# Fitting a nanobody to the helical face of a sulfurtransferase

This site on a gammaproteobacterial sulfurtransferase mixes acidic and basic side chains with exposed aromatic rings and methionine. A binder must cover the greasy patches while offering partners to the charges it removes from water.

Target sequence: MLNSVLEVNENSIRIDHEGYLLEPSDWDRDVAQAIANKEGIEMTDDVWEVVMFVRDHFDVNQCIPEHRRLLQALRKKYGKEKATRRYIYDMFPYGYGQQACKIAGMRVPLKLLLDL

Starting nanobody: QVQLVETGGGLVQAGGSLRLSCAASGRTKGLNRMAWFRQAPGTEREFVALITKMDVTSYADSVKGRFVISRDNDKNMAYLQMNSLKSEDTAIYYCGAAEKGRPPRRRGDEGYGYWGQGTQVTVSS

Predicted complex (target, then binder):
Amino acid sequence: MLNSVLEVNENSIRIDHEGYLLEPSDWDRDVAQAIANKEGIEMTDDVWEVVMFVRDHFDVNQCIPEHRRLLQALRKKYGKEKATRRYIYDMFPYGYGQQACKIAGMRVPLKLLLDL
Amino acid sequence: QVQLVETGGGLVQAGGSLRLSCAASGRTKGLNRMAWFRQAPGTEREFVALITKMDVTSYADSVKGRFVISRDNDKNMAYLQMNSLKSEDTAIYYCGAAEKGRPPRRRGDEGYGYWGQGTQVTVSS
């Protein structure tokens, strides 16, 4: 399987065949937007907040946040109407673990990938 | 574009408590991480605690279990509840804030684009 590139502001950013960022230091807001475009995801304020939650959580805890942790954070920020699996699915139709991690420039752990 | 104002500093006896506030004003929509740092005379500024809009928190080991950081996103406020204060907690406390997309690394002070003027905390024995 061949690696490919993501074109961002006249730069070619390396990604793997599934679209995951190969070099973590290449990540910035423009790279995140380009990945989201490739995934067919609109980067609304809410989507952006979730992506930053994934990155911040990893920076502090050295792990990707599980669904339950995300739901707790959404409940606190937006209330219970948006703290649902339906709302997360609407943002990430192919899965929070896959798509949010990909946009955040991180690989999804097998545990979250299997918890579709 | 963003102004941060710390309040709540003062003189307190050892073992006492104090609550600091940091009010953010201006173009605050883009802010994510807020943090407290402190600096005593003749020392480097050191990390105290951080909090993000989504309640990711971290504490310096020296304050863990004694200090609690919290945040009111609607009011653009961050708070630091300081309990069981010690003389070594005496310092000027600074509030910092960072925008989305360029977060500071872990506990470092780089990447905070906005800082307050500081508020003095003095713990007497």
């Amino acid at each position: 399987m061949l690696n490919s590139v993501l074109e961002v502001n006249e730069n070619s950013i390396r990604i793997d065949h599934e679209g995951y960022l190969l070099e973590p230091s290449d990540w910035d807001r423009d790279v995140a937007q380009a990945i989201a475009n490739k995934e067919g995801i609109e980067m609304t304020d809410d989507v952006w907040e979730v992506v930053m939650f994934v990155r911040d959580h990893f920076d502090v805890n050295q792990c990707i946040p599980e669904h339950r942790r995300l739901l707790q954070a959404l409940r606190k920020k937006y209330g219970k109407e948006k703290a649902t699996r339906r709302y997360i699915y609407d943002m990430f139709p192919y899965g929070y673990g896959q798509q949010a991690c990909k946009i955040a420039g991180m690989r999804v752990p097998l545990k979250l990938l299997l918890d579709l | 574009q963003v102004q941060l104002v710390e309040t709540g500093g003062g003189l307190v006896q050892a073992g006492g408590s104090l609550r600091l506030s940091c009010a953010a004003s201006g173009r605050t929509k883009g802010l994510n991480r807020m943090a407290w740092f402190r600096q005593a005379p003749g020392t480097e500024r050191e990390f105290v605690a951080l909090i993000t809009k989504m309640d990711v928190t971290s504490y310096a080991d020296s304050v863990k279990g004694r200090f609690v950081i919290s945040r009111d996103n609607d009011k653009n406020m961050a708070y630091l509840q300081m309990n069981s204060l010690k003389s070594e907690d005496t310092a000027i406390y600074y509030c910092g804030a960072a925008e989305k997309g360029r977060p500071p690394r872990r506990r470092g002070d780089e990447g905070y684009g906005y800082w307050g003027q500081g508020t003095q905390v003095t713990v007497s024995s």

All structures and binding outcomes here are predicted, not measured. Numbering runs sequentially along each chain, without an antibody scheme.

Initially, the binder's CDR1 loop pairs Lys29 with target Asp45, and Arg33 with target Asp56 and Asp59. In CDR2, binder Met54 and Val56 lie against target Phe53, while in CDR3, binder Pro103 rests on target Met52. Each mutant is built from and compared with the parent sequence, meaning the best design so far.

## Phenylalanine in place of Met54

Problem: A colleague expects phenylalanine in place of binder Met54 to weaken binding. Does the prediction agree?

Solution: Yes, predicted binding weakens. Methionine nestles against target Phe53, Ala73, Leu74 and Lys77, whereas the mutant has no reliable pose. A large, rigid ring may fit this patch less readily than a flexible chain.

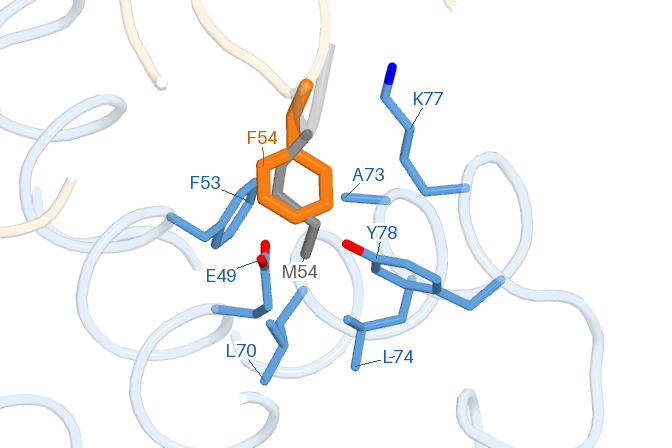
Phenylalanine (orange) in place of Met54 (gray), with target residues including Phe53, Leu74 and Lys77 in blue. Throughout, dashed lines are the polar contacts of just the one model drawn; the text follows the consensus of the predictions, so the two can differ.

## Lysine in place of Arg33

Problem: Would lysine in place of binder Arg33 mature predicted affinity?

Solution: No, predicted affinity stays about flat, and arginine remains. Lysine keeps the salt bridge to target Asp59 but not Asp56. The pose shifts, losing bridges to target Lys76 and Glu49, while new hydrogen bonds to target Asp56 perhaps compensate.

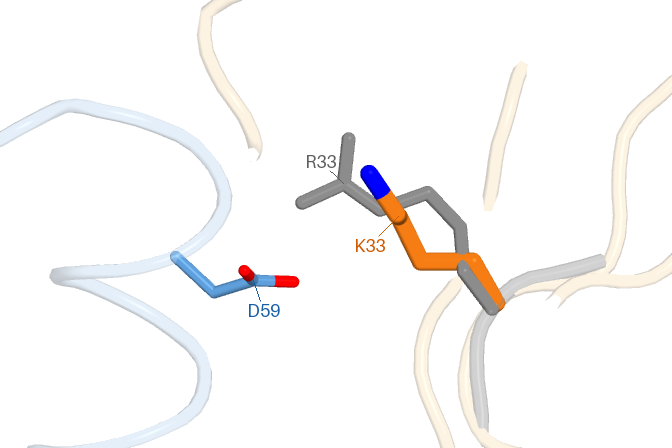
Lysine in place of Arg33 near target Asp59, with the parent laid onto the new pose.

## Glutamate in place of Asp55

Problem: If the binder carried glutamate in place of Asp55, would modelled binding strengthen?

Solution: No, modelled binding weakens instead. This CDR2 aspartate forms a salt bridge with target Lys76. Glutamate preserves the charge, yet the mutant cannot be placed confidently, suggesting that side-chain length matters.

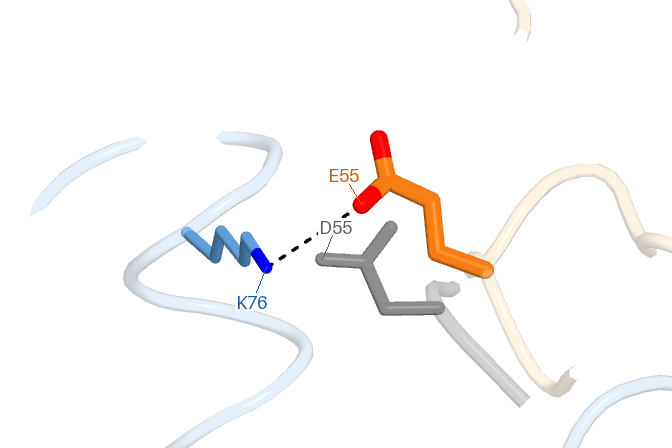
Glutamate in place of Asp55, with target Lys76.

## Serine in place of Arg33

Problem: Might serine in place of binder Arg33 make a weaker predicted binder?

Solution: Yes, it is predicted to be weaker. Arginine bridges target Asp56 and Asp59, and the serine mutant has no dependable pose. Since lysine is tolerated, these acids probably favor a long, positive partner.

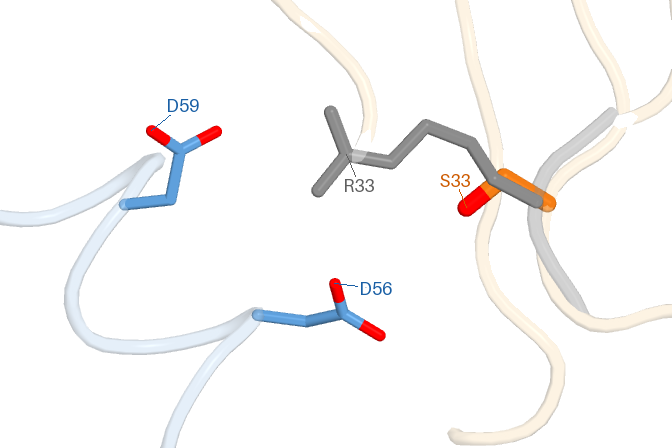
Serine in place of Arg33, laid onto the parent's pose beside target Asp56 and Asp59.

## Tryptophan in place of Arg106

Problem: Is it true that tryptophan in place of binder Arg106 gives poorer computed binding?

Solution: Yes, computed binding is poorer. This CDR3 arginine hydrogen-bonds through its backbone to target Asp59, and the mutant's placement is uncertain. Tryptophan has the same backbone, so that contact alone does not explain the loss.

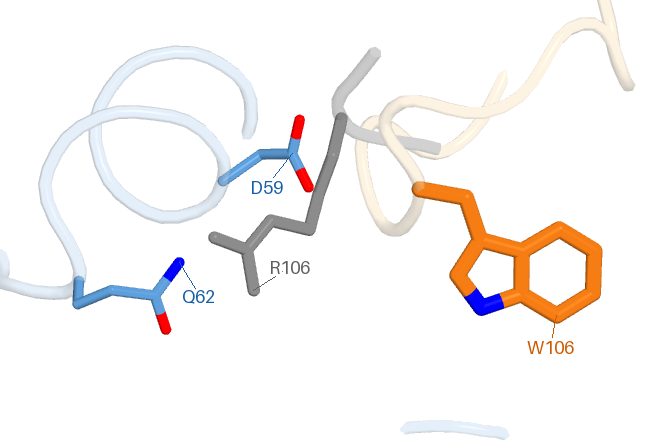
Tryptophan in place of Arg106, with target Asp59 and Gln62.

## Asparagine in place of Asp55

Problem: Does asparagine in place of binder Asp55 count as affinity maturation in the prediction?

Solution: No, it erodes predicted affinity. Asparagine is about the size of aspartate but cannot form its salt bridge to target Lys76, and no convincing pose emerges. Alongside the glutamate result, this suggests that both charge and length count.

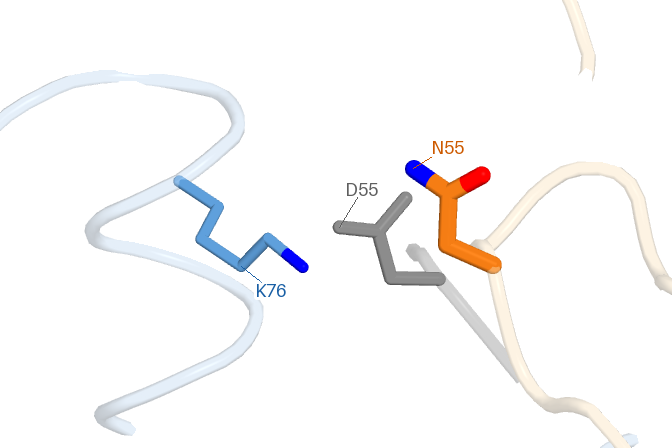
Asparagine in place of Asp55, with target Lys76.

## Glycine in place of Asp55

Problem: With glycine in place of Asp55, would the binder be expected to hold more tightly?

Solution: No, its expected hold loosens. Glycine removes the side chain that meets target Lys76, and the pose becomes doubtful. This again fits a preference for a short acid, though added flexibility may contribute.

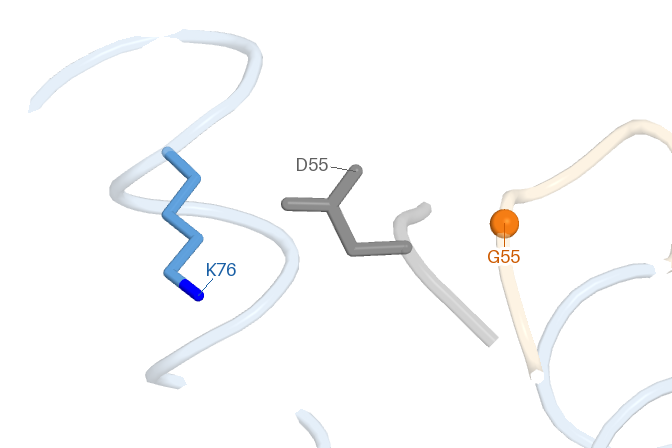
Glycine in place of Asp55, with target Lys76.

## Serine in place of Gly101

Problem: Does serine in place of binder Gly101 weaken modelled binding?

Solution: Yes, modelled binding is weaker. This CDR3 glycine only grazes target Trp27, Arg29 and Met52, yet the mutant lacks a trustworthy pose. The loop may need glycine's small size or its unusual backbone angles.

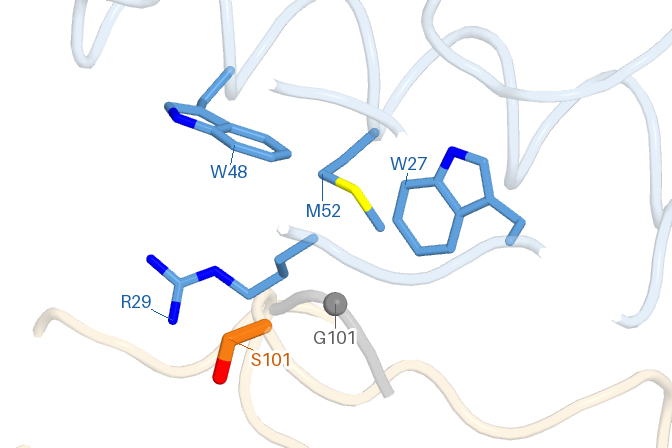
Serine in place of Gly101, with target Trp27, Arg29, Trp48 and Met52.

## Histidine in place of Met54

Problem: A colleague suspects that histidine in place of binder Met54 lowers predicted affinity. Is that so?

Solution: No, predicted affinity is comparable, and methionine stays. In a shifted pose, histidine leaves the patch around target Phe53 for target Met52 and Asp56, making a backbone hydrogen bond to the latter. Binder Asp55 switches from target Lys76 to Lys77. Smaller and more polar than phenylalanine, histidine seems to permit an alternative fit.

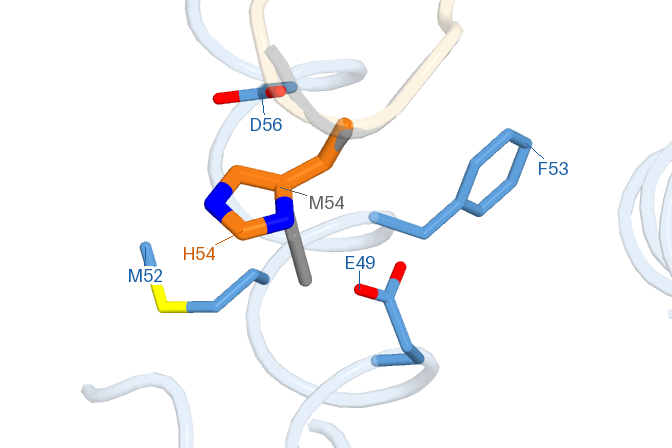
Histidine in place of Met54 near target Met52, Phe53 and Asp56, with the parent laid onto the new pose.

## Serine in place of Pro103

Problem: Would serine in place of binder Pro103 be an affinity-maturing swap in the model?

Solution: Yes, predicted affinity rises greatly, and this mutant becomes the parent sequence. Proline rests on target Met52, whereas serine lies against target Trp27 and Arg55 and hydrogen-bonds to that arginine. Elsewhere, binder Asn32 gains contact with target Met52, binder Met54 reaches target Tyr78, and binder Asp55 bridges to target Lys77. Trading a rigid ring for a small polar residue plausibly lets the whole interface settle.

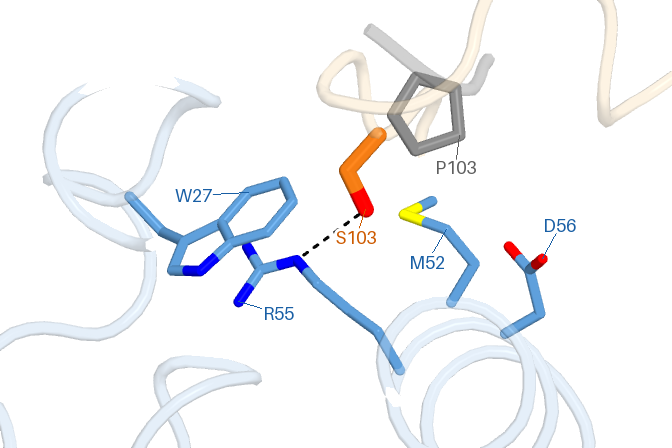
Serine in place of Pro103, with target Trp27, Met52 and Arg55.

## Arginine in place of Lys100

Problem: If the binder carried arginine in place of Lys100, would computed binding get stronger?

Solution: Yes, computed binding strengthens, and the swap is carried forward. The CDR3 lysine pairs with target Glu49 and touches Met52. Arginine pairs with target Asp45 instead, lies against target Trp48 and Met52, and makes a backbone hydrogen bond to target Arg29. Its longer reach and flat guanidinium group may outweigh the nearby like charge of that target arginine.

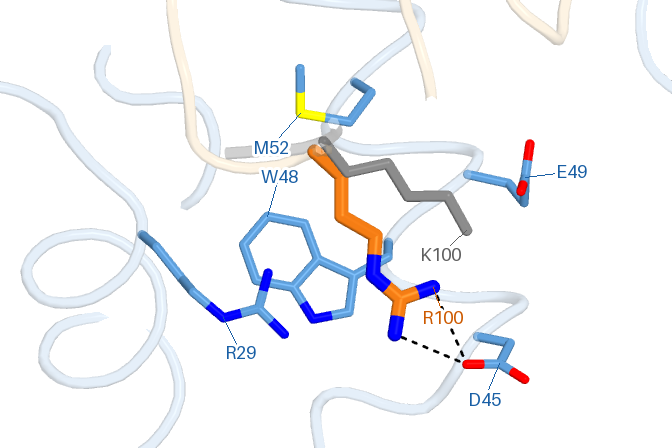
Arginine in place of Lys100, with target Arg29, Asp45, Trp48, Glu49 and Met52.

## Glycine in place of Pro104

Problem: Might glycine in place of binder Pro104 make a weaker binder in the prediction?

Solution: Yes, it is predicted to be far weaker. This CDR3 proline merely brushes target Asp59, and glycine makes no lasting contact. Yet the pose shifts and, despite some new contacts, binder Lys29 and Arg33 lose their respective bridges to target Asp45 and Asp56. Proline probably braces the loop.

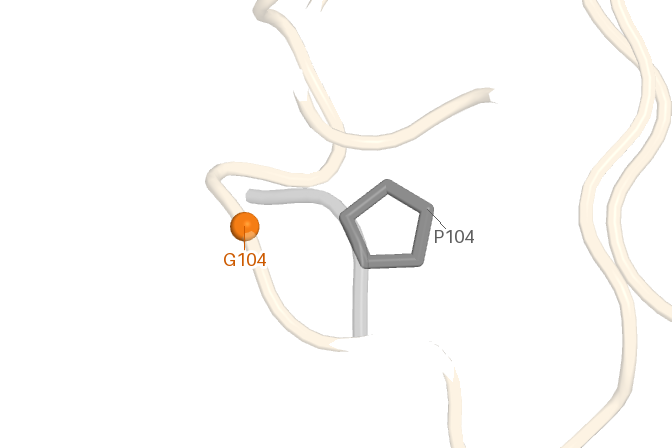
Glycine in place of Pro104, with the parent laid onto the new pose.

## Valine in place of Arg102

Problem: Is it true, as a colleague thinks, that valine in place of binder Arg102 worsens modelled binding?

Solution: No, modelled binding is comparable, and the parent sequence stands. Either CDR3 residue only skims target Trp27 and Met52. Binder Arg100 no longer sits close to the like charge of target Arg29, but this brings no evident benefit.

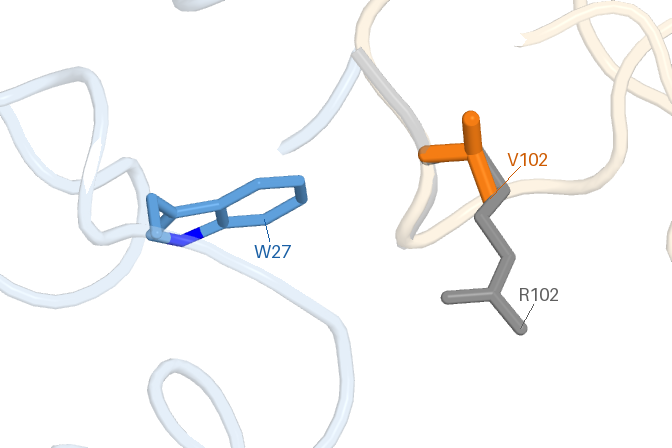
Valine in place of Arg102, with target Trp27.

## Serine in place of Gly101, alongside Arg100 and Ser103

Problem: In the altered CDR3, would serine in place of binder Gly101 mature predicted affinity?

Solution: No, predicted affinity erodes again. Glycine now shares a backbone-to-backbone hydrogen bond with target Arg29. Serine loses it and only grazes target Arg55 and Asp59, as the pose shifts and bridges to target Asp45 and Asp56 break. Both versions of the loop appear to need glycine's geometry.

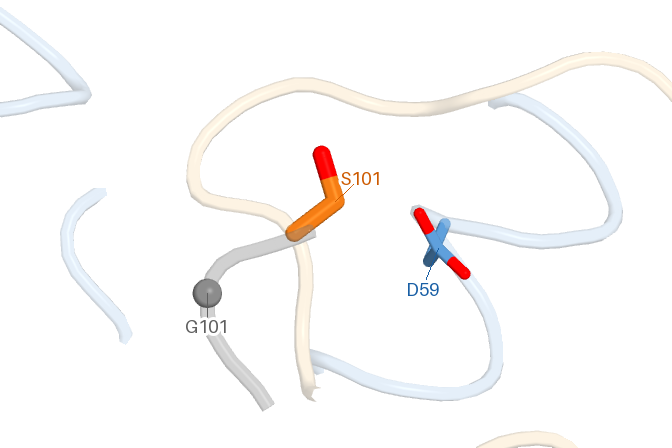
Serine in place of Gly101 near target Asp59, with the parent laid onto the new pose.

## Serine in place of Thr52

Problem: With serine in place of binder Thr52, would predicted binding strengthen?

Solution: Yes, predicted binding strengthens, and serine joins the parent sequence. Either CDR2 residue sits against target Asp56, so the contacts do not explain why removing a methyl group helps.

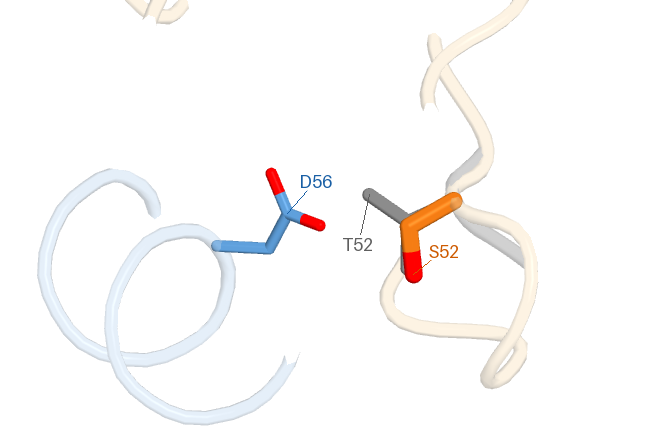
Serine in place of Thr52, with target Asp56.

## Tryptophan in place of Ser103

Problem: Does tryptophan in place of binder Ser103 weaken computed binding?

Solution: Yes, computed binding weakens. Serine touches target Trp27 and hydrogen-bonds to target Arg55, whereas tryptophan finds no stable contact. Binder Arg106 also loses its hydrogen bond to the backbone of target Val60. This spot seems to suit a small polar residue.

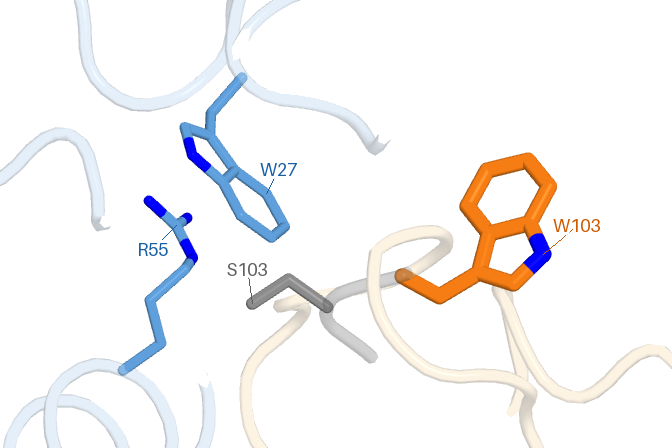
Tryptophan in place of Ser103, with target Trp27 and Arg55.

## Lysine in place of Arg100

Problem: A colleague expects lysine in place of binder Arg100 to bind more poorly. Does the model agree?

Solution: Yes, predicted binding is poorer, so arginine stays. Lysine still touches target Trp48 and Met52 and makes a backbone hydrogen bond to target Arg29, but it bridges to target Glu49 instead of Asp45. The swaps in both directions suggest that arginine's advantage lies in reaching target Asp45.

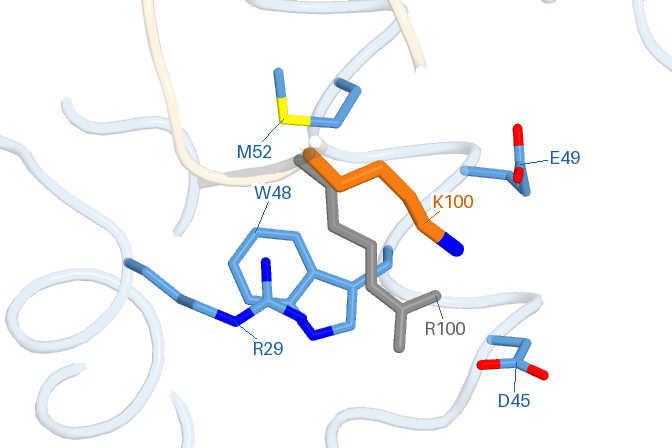
Lysine in place of Arg100, with target Arg29, Asp45, Trp48, Glu49 and Met52.

## What this target wants

The best design carries serine in place of Thr52, arginine in place of Lys100 and serine in place of Pro103. It is predicted to bind far better than the starting nanobody, with a confidently modelled interface.

Final sequence: QVQLVETGGGLVQAGGSLRLSCAASGRTKGLNRMAWFRQAPGTEREFVALISKMDVTSYADSVKGRFVISRDNDKNMAYLQMNSLKSEDTAIYYCGAAERGRSPRRRGDEGYGYWGQGTQVTVSS

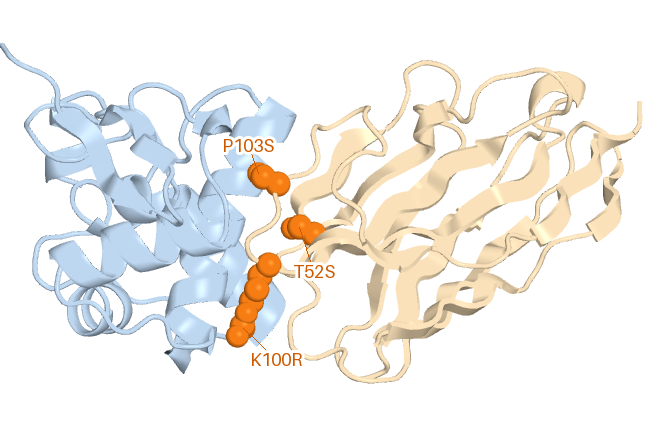
The final complex, with the target pale blue, the binder pale orange and the changed side chains as orange spheres.

The predictions favor long, positive side chains facing the target's acids: arginine or lysine at binder position 33 for target Asp59, and arginine at binder position 100 for target Asp45. They prefer aspartate at binder position 55, by target Lys76 and Lys77, and small hydroxyl-bearing serines at binder positions 52 and 103, facing target Asp56 and Arg55 respectively.

Binder Met54 covers target Phe53, Ala73 and Leu74, although histidine is tolerated in another pose. Binder Lys29, Asn32, Val56, Ser58 and Glu99 also make contacts, but no swap tests them.

The predictions disfavor phenylalanine at binder position 54, tryptophan at 103 or 106, and loss of charge at 33 or 55. They also favor keeping binder Gly101 and Pro104, which probably shape CDR3 so that its other residues can reach the target.